# Reshaping a nanobody against an integrase DNA-binding domain

A phenylalanine on one of the target's strands is the landmark of this site, with residues from the starting nanobody's framework and all three CDRs gathered around its ring. The target is an integrase DNA-binding domain-containing protein from Xanthomonadaceae, and the site spans strands, loops and a neighboring helical face.

Target sequence: MLTDTKLRSLKPRASVYRMADCTGLAIEVRPTGSKQWRCRYRFAGKANMAALGEYPSMSLQQARAERDRLRALLKGG

Starting nanobody: EVQLQESGGGLVQAGGSLRLSCAASGRTSSIDNMGWFRQAPGKEREFVAEINWDDGSTYYADSVKGRFTISRDNAKNTVYLQMNSLKPEDTAVYYCAALVVAYRPGLYWGQGTQVTVSS

This is the structural model for those sequences.
């Protein structure tokens, strides 16, 4: 699982990379240094991934809450 | 804050064709995925087809593969379902759905359009 300390310590690399939290949420670090929340989801029969928002404007707690909202929305379908 | 309006449903004989349309309005630039679902009387709503908004990739339920085609018109924020070789088993209310993931996830549904396939 991610922590705020870990998130602040993540540094850009030559290529994009991701660090997983849990339950389909991850932080994506781009070579530019930008950090973007990514979430895996299954809309119907197909697995997908999309951006939730930018760190740090979207905090770890907010990203987890929005991931949970996404999962709840898709649970019915 | 995405609104969806289906159209194109109706009565058609088996073997016939229909094209459904779903026009999206509101916060349409944030849509990540769109799709079609259907619900026959007394049955659960089932997946029919989906299209990913970024890469245009499509996915179909086995029961409609080769007969139905999902497509989009990005300029009009509209998704289509071309239904060919229709069977009585395709009779259902067809619902359009749109998924927004960014910032505040939302799943939006249209009111549905009735498709009736007579033998």
């Amino acid at each position: 699982m991610l922590t705020d300390t870990k998130l602040r310590s993540l540094k850009p690399r030559a290529s994009v990379y991701r660090m997983a939290d849990c339950t389909g949420l991850a932080i994506e670090v781009r070579p530019t240094g930008s950090k973007q929340w990514r979430c895996r989801y299954r809309f119907a029969g197909k697995a997908n991934m999309a951006a939730l928002g930018e760190y740090p404007s979207m905090s770890l707690q907010q990203a987890r809450a929005e991931r949970d909202r996404l999962r709840a929305l898709l649970k019915g379908g | 804050e995405v609104q969806l309006q289906e159209s194109g449903g109706g009565l058609v004989q088996a073997g016939g064709s229909l094209r459904l349309s779903c026009a999206a309005s509101g916060r349409t630039s944030s849509i990540d995925n769109m799709g079609w679902f259907r619900q026959a009387p007394g049955k659960e709503r089932e997946f029919v087809a989906e299209i990913n908004w970024d890469d245009g990739s499509t996915y179909y339920a086995d029961s409609v593969k080769g007969r139905f085609t999902i497509s989009r018109d990005n300029a009009k924020n509209t998704v289509y379902l071309q239904m060919n070789s229709l069977k009585p088993e395709d009779t259902a209310v067809y619902y359009c759905a749109a998924l927004v993931v960014a910032y505040r996830p939302g799943l939006y549904w249209g009111q549905g359009t009735q498709v009736t396939v007579s033998s």

Numbering runs sequentially along each chain rather than following an antibody scheme. All structures and binding outcomes here are computed predictions, not measurements. Each round makes one change to the reference, the best design so far.

## Round 1: L to I at position 99

The binder's L99, in CDR3, packs against a hydrophobic patch formed by the target's Y41, F43, L70 and L74. With isoleucine there, predicted binding deteriorates sharply, and no reliable pose emerges. The two side chains are equal in size, but isoleucine branches closer to the backbone, so the patch probably selects for shape as well as hydrophobicity.

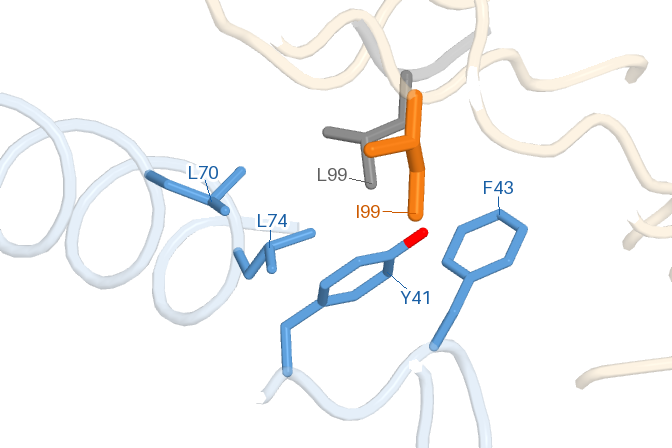
L to I at position 99 beside target Y41, F43, L70 and L74, with the old side chain gray, the new one orange and target residues blue. Each close-up shows one of several predicted models, with close polar atoms joined by dashes; a bond that most other predictions lack is treated as absent in the text.

## Round 2: N to Y at position 52

In CDR2, the binder's N52 hydrogen-bonds to the target's N48. The tyrosine variant is predicted to be a worse binder than the reference. The ring lies against target K46 and the hydrogen bond is gone, suggesting that this packing is poor compensation for a well-placed amide.

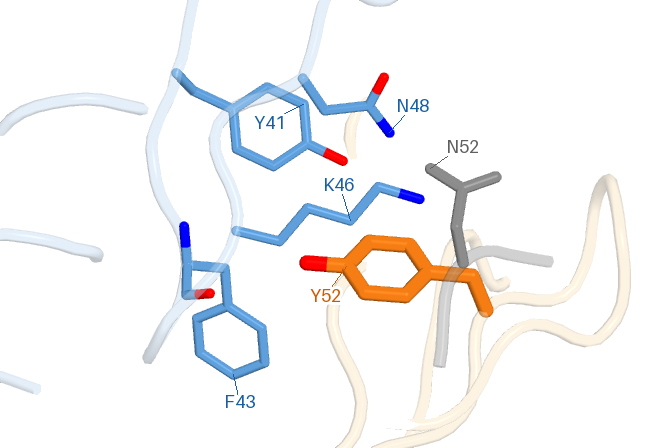
N to Y at position 52, with target Y41, F43, K46 and N48.

## Round 3: G to Y at position 106

G106 in CDR3 only grazes the target's L73. With tyrosine, modelled binding improves, and this variant becomes the reference. The new ring merely brushes target R69 and L73. Elsewhere, binder E50 gains a hydrogen bond to the backbone of target A44, while binder P105 stops packing on target R69. These contacts do not clearly explain the gain; replacing a flexible glycine may steady the loop.

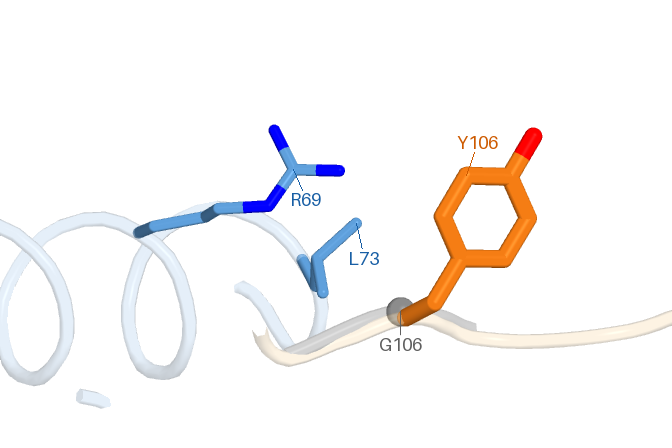
G to Y at position 106, near target R69 and L73.

## Round 4: Y to R at position 103

Y103 in CDR3 makes a backbone-to-backbone hydrogen bond with the target's L52 and packs on its G53. Putting arginine here would probably leave binding about where it is, so the reference stands. The G53 contact goes, but the hydrogen bond survives. The main chain appears to do the important work at this position.

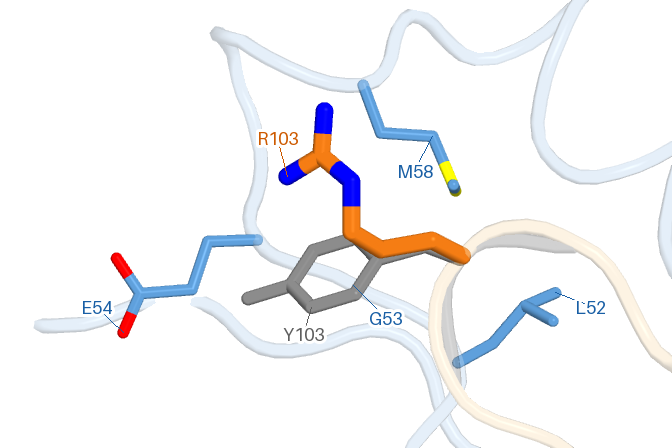
Y to R at position 103, with target L52, G53, E54 and M58.

## Round 5: R to W at position 104

In the reference, R104 of CDR3 forms a salt bridge with the target's E66 and packs against its R69, despite their like charges. Set against that design, the tryptophan variant is predicted to be far worse. It packs on both residues and makes a backbone hydrogen bond to E66, but the salt bridge is lost, which is the likely cost. Nearby, binder P105 trades target L52 for R69, and binder D32 leaves target A50.

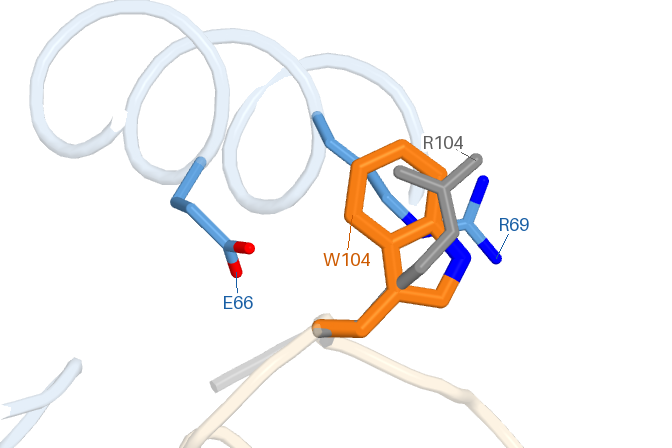
R to W at position 104, beside target E66 and R69.

## Round 6: P to E at position 105

P105 in CDR3 sits against the target's L52, E66 and L70, and its backbone hydrogen-bonds to target R69. Predicted binding falls steeply after the change to glutamate, with no dependable placement of the nanobody. The change probably both loosens the loop and puts a negative charge among leucines and close to E66.

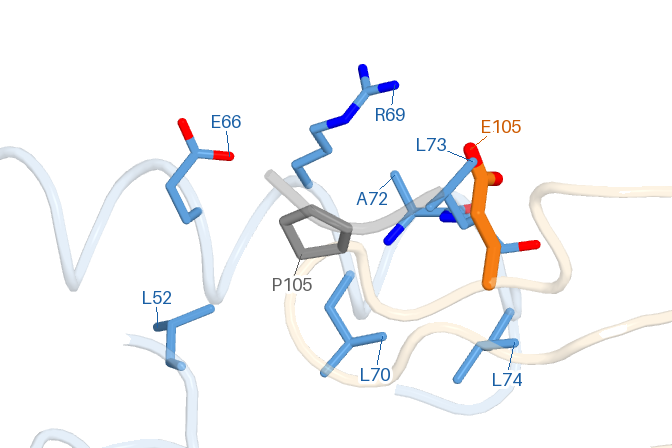
P to E at position 105, laid onto the earlier design's pose, with target L52, E66, R69, L70, A72, L73 and L74.

## Round 7: L to Q at position 107

The binder's L107, late in CDR3, packs on the target's F43. The glutamine variant is expected to be a much poorer binder than the reference, and it finds no convincing pose. A polar amide may be a poor substitute for leucine at the edge of this hydrophobic patch, or in supporting the loop itself.

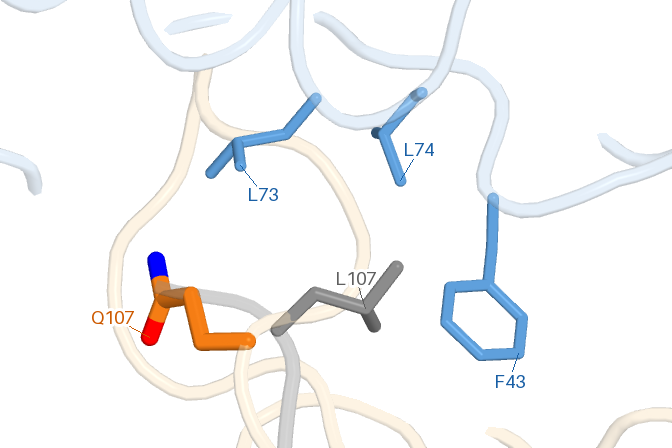
L to Q at position 107, laid onto the earlier design's pose, near target F43, L73 and L74.

## Round 8: G to K at position 35

G35, at the end of CDR1, makes only glancing contact with the target's F43. With lysine, computed binding drops far below the reference, and the complex cannot be placed with confidence. Glycine probably leaves room for the target's ring, space that a long, charged side chain would crowd.

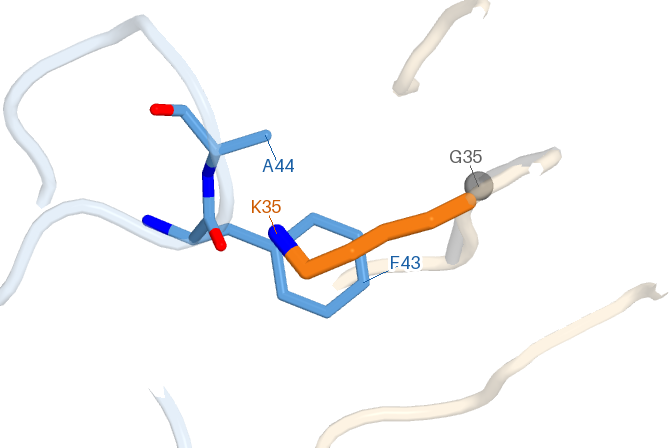
G to K at position 35, laid onto the earlier design's pose, beside target F43 and A44.

## Round 9: L to P at position 107

This round returns to the binder's L107 and its packing on target F43. Proline here would probably compromise binding severely; again, no trustworthy pose results. It is nonpolar, but shorter than leucine and restrictive for the backbone. Together with glutamine, it suggests that the position needs both leucine's reach and its hydrophobicity.

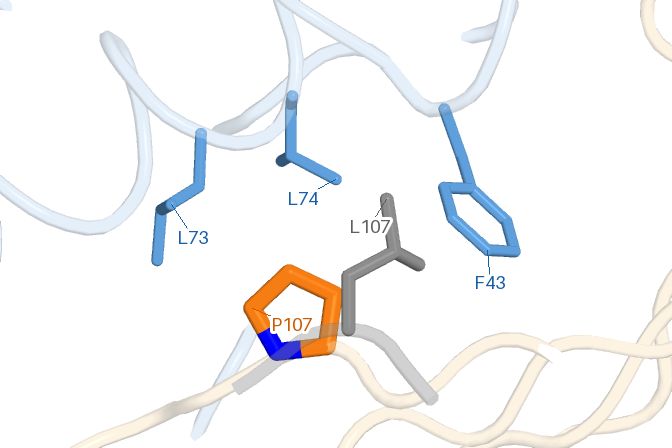
L to P at position 107, with target F43, L73 and L74.

## Round 10: E to P at position 50

The binder's E50, in CDR2, packs on the target's F43 and hydrogen-bonds to the backbone of its A44 and G45. Compared with the reference, the proline variant is predicted to bind better, and it takes over as the reference. P50 packs on F43 and A44, while framework residues F37 and F47 gain contacts with target A44 and G45, respectively. Binder L107 loses its contact with F43. A compact, uncharged side chain seems to let the target's loop settle closer, outweighing the lost hydrogen bonds.

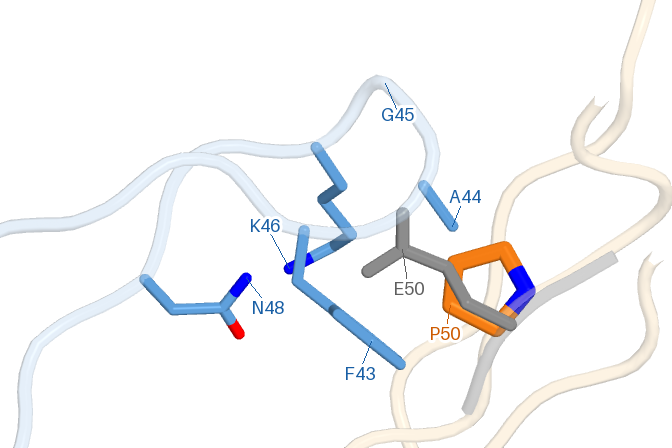
E to P at position 50, with target F43, A44, G45, K46 and N48.

## Round 11: P to M at position 105

The binder's P105 still packs on target L52, E66 and L70, with its backbone hydrogen-bonded to target R69. After the change to methionine, predicted binding is much weaker. M105 keeps that bond and adds packing on R69 and L73, but leaves L52. Binder Y103 loses its backbone bond to L52 and its contact with target G53, and binder V101 leaves target Y41. New contacts by the binder's P50 and L107 do not make up for this. Since glutamate also fares badly, proline's likely role is to hold CDR3 in shape.

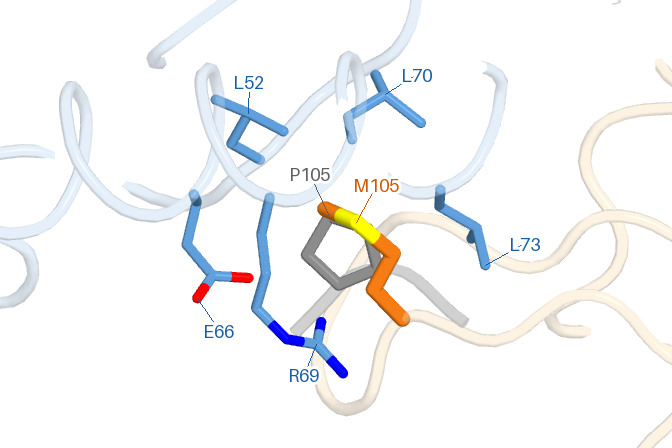
P to M at position 105, among target L52, E66, R69, L70 and L73.

## Round 12: Y to I at position 103

The binder's Y103 retains its backbone bond to target L52 and its packing on target G53. The isoleucine variant is predicted to bind about as well as the reference, which keeps its tyrosine. As with arginine, the packing disappears and the bond stays. Aromatic, charged and branched side chains all serve, as one would expect of a main-chain interaction.

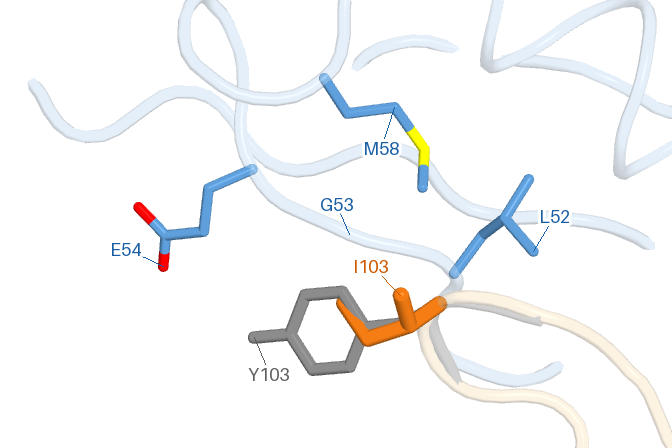
Y to I at position 103, beside target L52, G53, E54 and M58.

## Round 13: N to P at position 52

The binder's N52 is still hydrogen-bonded to the target's N48. With proline, modelled binding deteriorates heavily. Like tyrosine, it packs on target K46 and gives up the hydrogen bond, which points to that bond as the common loss. The larger penalty here may reflect added strain in the CDR2 backbone.

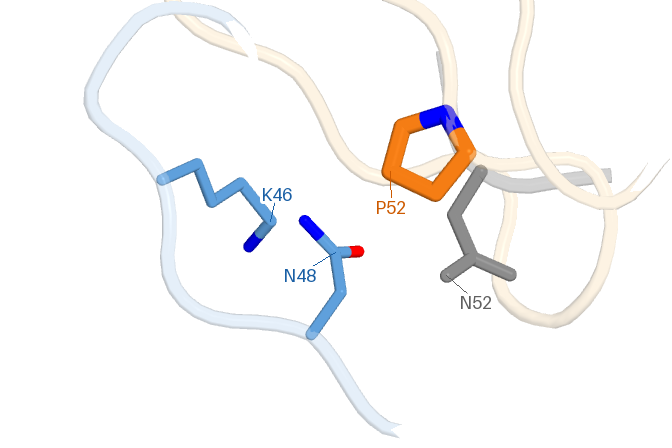
N to P at position 52, near target K46 and N48.

## Round 14: V to D at position 101

V101 in CDR3 packs against the target's Y41, A50 and L70. Aspartate in its place would probably do great harm to binding. The pose shifts: D101 hydrogen-bonds to target N48, and binder P105 moves onto Y41 and A50. Binder N33 loses its hydrogen bonds to Y41 and N48, and binder F47 leaves target G45. The nanobody apparently repositions to avoid burying a carboxylate on a hydrophobic surface.

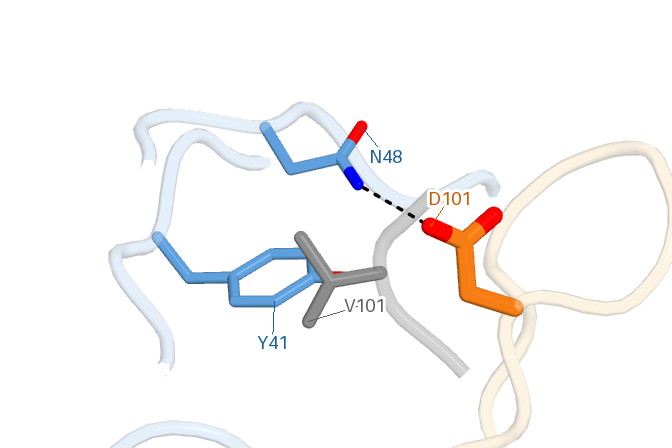
V to D at position 101, with the old binder laid onto the new pose and target Y41 and N48 drawn.

## Round 15: L to G at position 99

The binder's L99 remains seated against target Y41, F43, L70 and L74. Relative to the reference, the glycine variant is far worse in predicted binding, and no credible pose is found. Removing the side chain presumably leaves a cavity in the middle of the interface. Taken with isoleucine, this argues that both leucine's bulk and its shape matter.

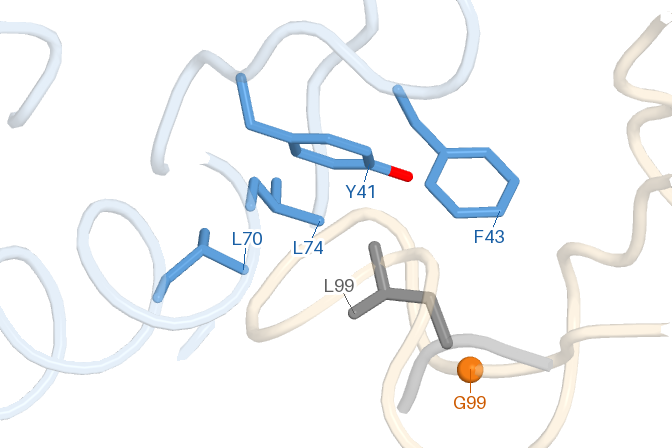
L to G at position 99, laid onto the earlier design's pose, with target Y41, F43, L70 and L74.

## Round 16: A to L at position 102

A102 in CDR3 just reaches the target's A51 and L52. Predicted binding improves after the change to leucine, and this design is carried forward as the reference. L102 packs properly on both residues, and the neighboring binder Y103 now packs on and hydrogen-bonds to target E54. The larger side chain probably fills spare room along the strand and seats the loop more snugly.

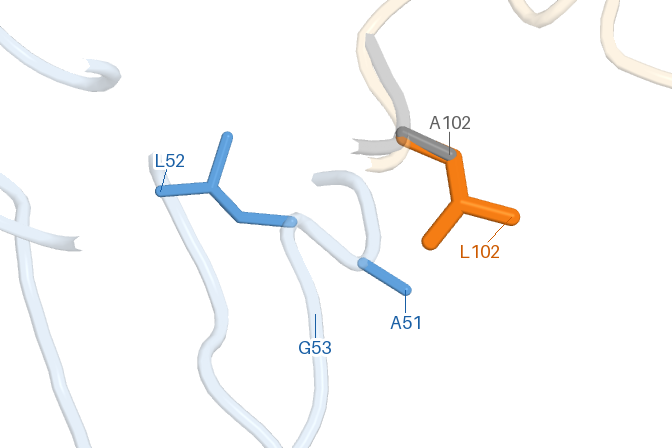
A to L at position 102, beside target A51, L52 and G53.

## Round 17: R to G at position 104

The binder's R104 still pairs with target E66 and lies against target R69. The glycine variant is predicted to be a far weaker binder than the reference. Only a backbone hydrogen bond to E66 remains at this position. Binder L99 loses target L70 and binder Y103 loses target E54, although the binder's P105 and L107 pick up target R69 and L73. As with tryptophan, the missing salt bridge is the likely cause, perhaps compounded by a more flexible loop.

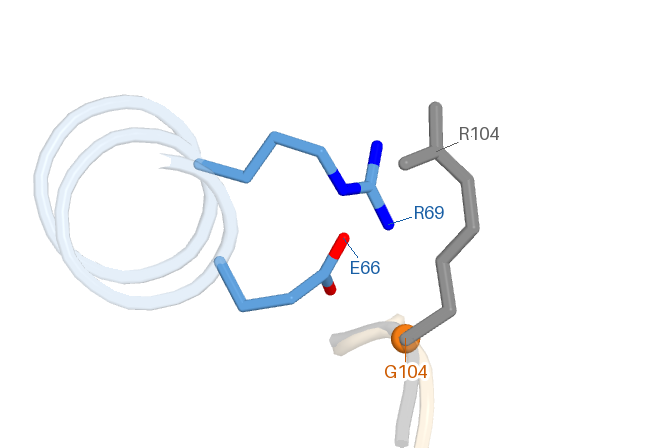
R to G at position 104, with target E66 and R69.

## Round 18: R to W at position 104

The change from round 5 now meets a reference carrying P50 and L102, in which R104 has the same contacts with target E66 and R69. Computed binding again falls far short of the reference. W104 packs only on R69, binder Y103 loses target E54, and binder P105 once more trades target L52 for R69. Bulk seems unable to replace the charge pair in either background.

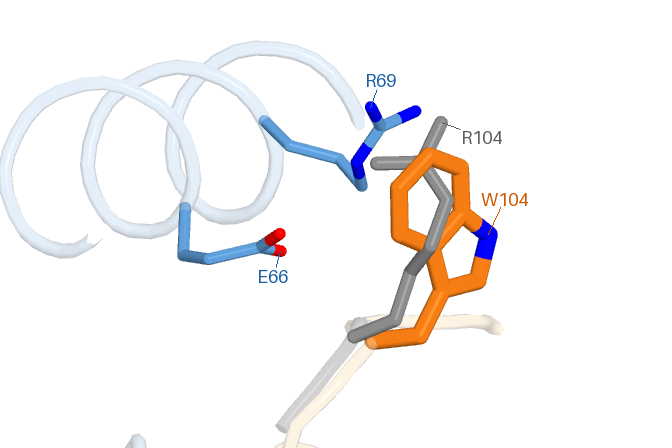
R to W at position 104, near target E66 and R69.

## What the target asks of a binder

The best design is that of round 16, which carries G to Y at position 106, E to P at position 50 and A to L at position 102. It is predicted to bind far better than the starting nanobody, with a confidently modelled interface.

Final sequence: EVQLQESGGGLVQAGGSLRLSCAASGRTSSIDNMGWFRQAPGKEREFVAPINWDDGSTYYADSVKGRFTISRDNAKNTVYLQMNSLKPEDTAVYYCAALVVLYRPYLYWGQGTQVTVSS

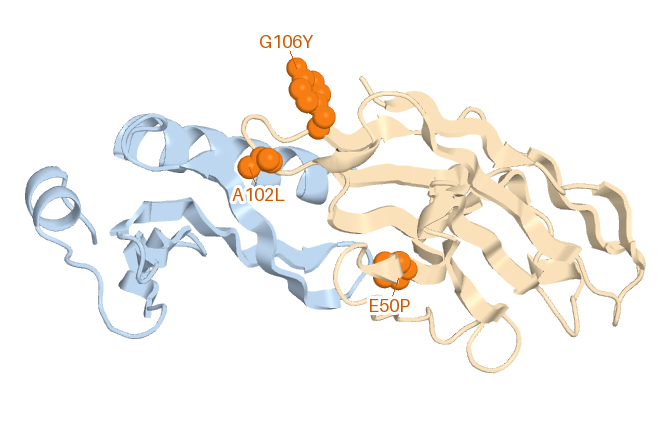
The whole final complex, with the target pale blue, the binder pale orange and the side chains that differ from the start as orange spheres.

The predictions favor a closely fitted hydrophobic center, with binder L99 and V101 covering the patch around target Y41, F43 and L70. Near F43, they favor glycine at binder position 35 and a compact proline at 50, flanked by framework F37 and F47. Leucine is preferred at 107, although its direct contact with F43 is absent from the final model.

Along the target's A51 and L52, the models favor leucine at binder position 102 and a backbone hydrogen bond from 103, whose side chain could vary when tested before L102 arrived. Proline at 105 appears to shape this loop, and tyrosine at 106 helps for less obvious reasons. The favored polar anchors are binder N52 to target N48 and binder R104 to target E66.

The predictions argue against adding charge to the hydrophobic center, reshaping or removing the side chain at 99, replacing the proline at 105, or trading either polar anchor for extra packing.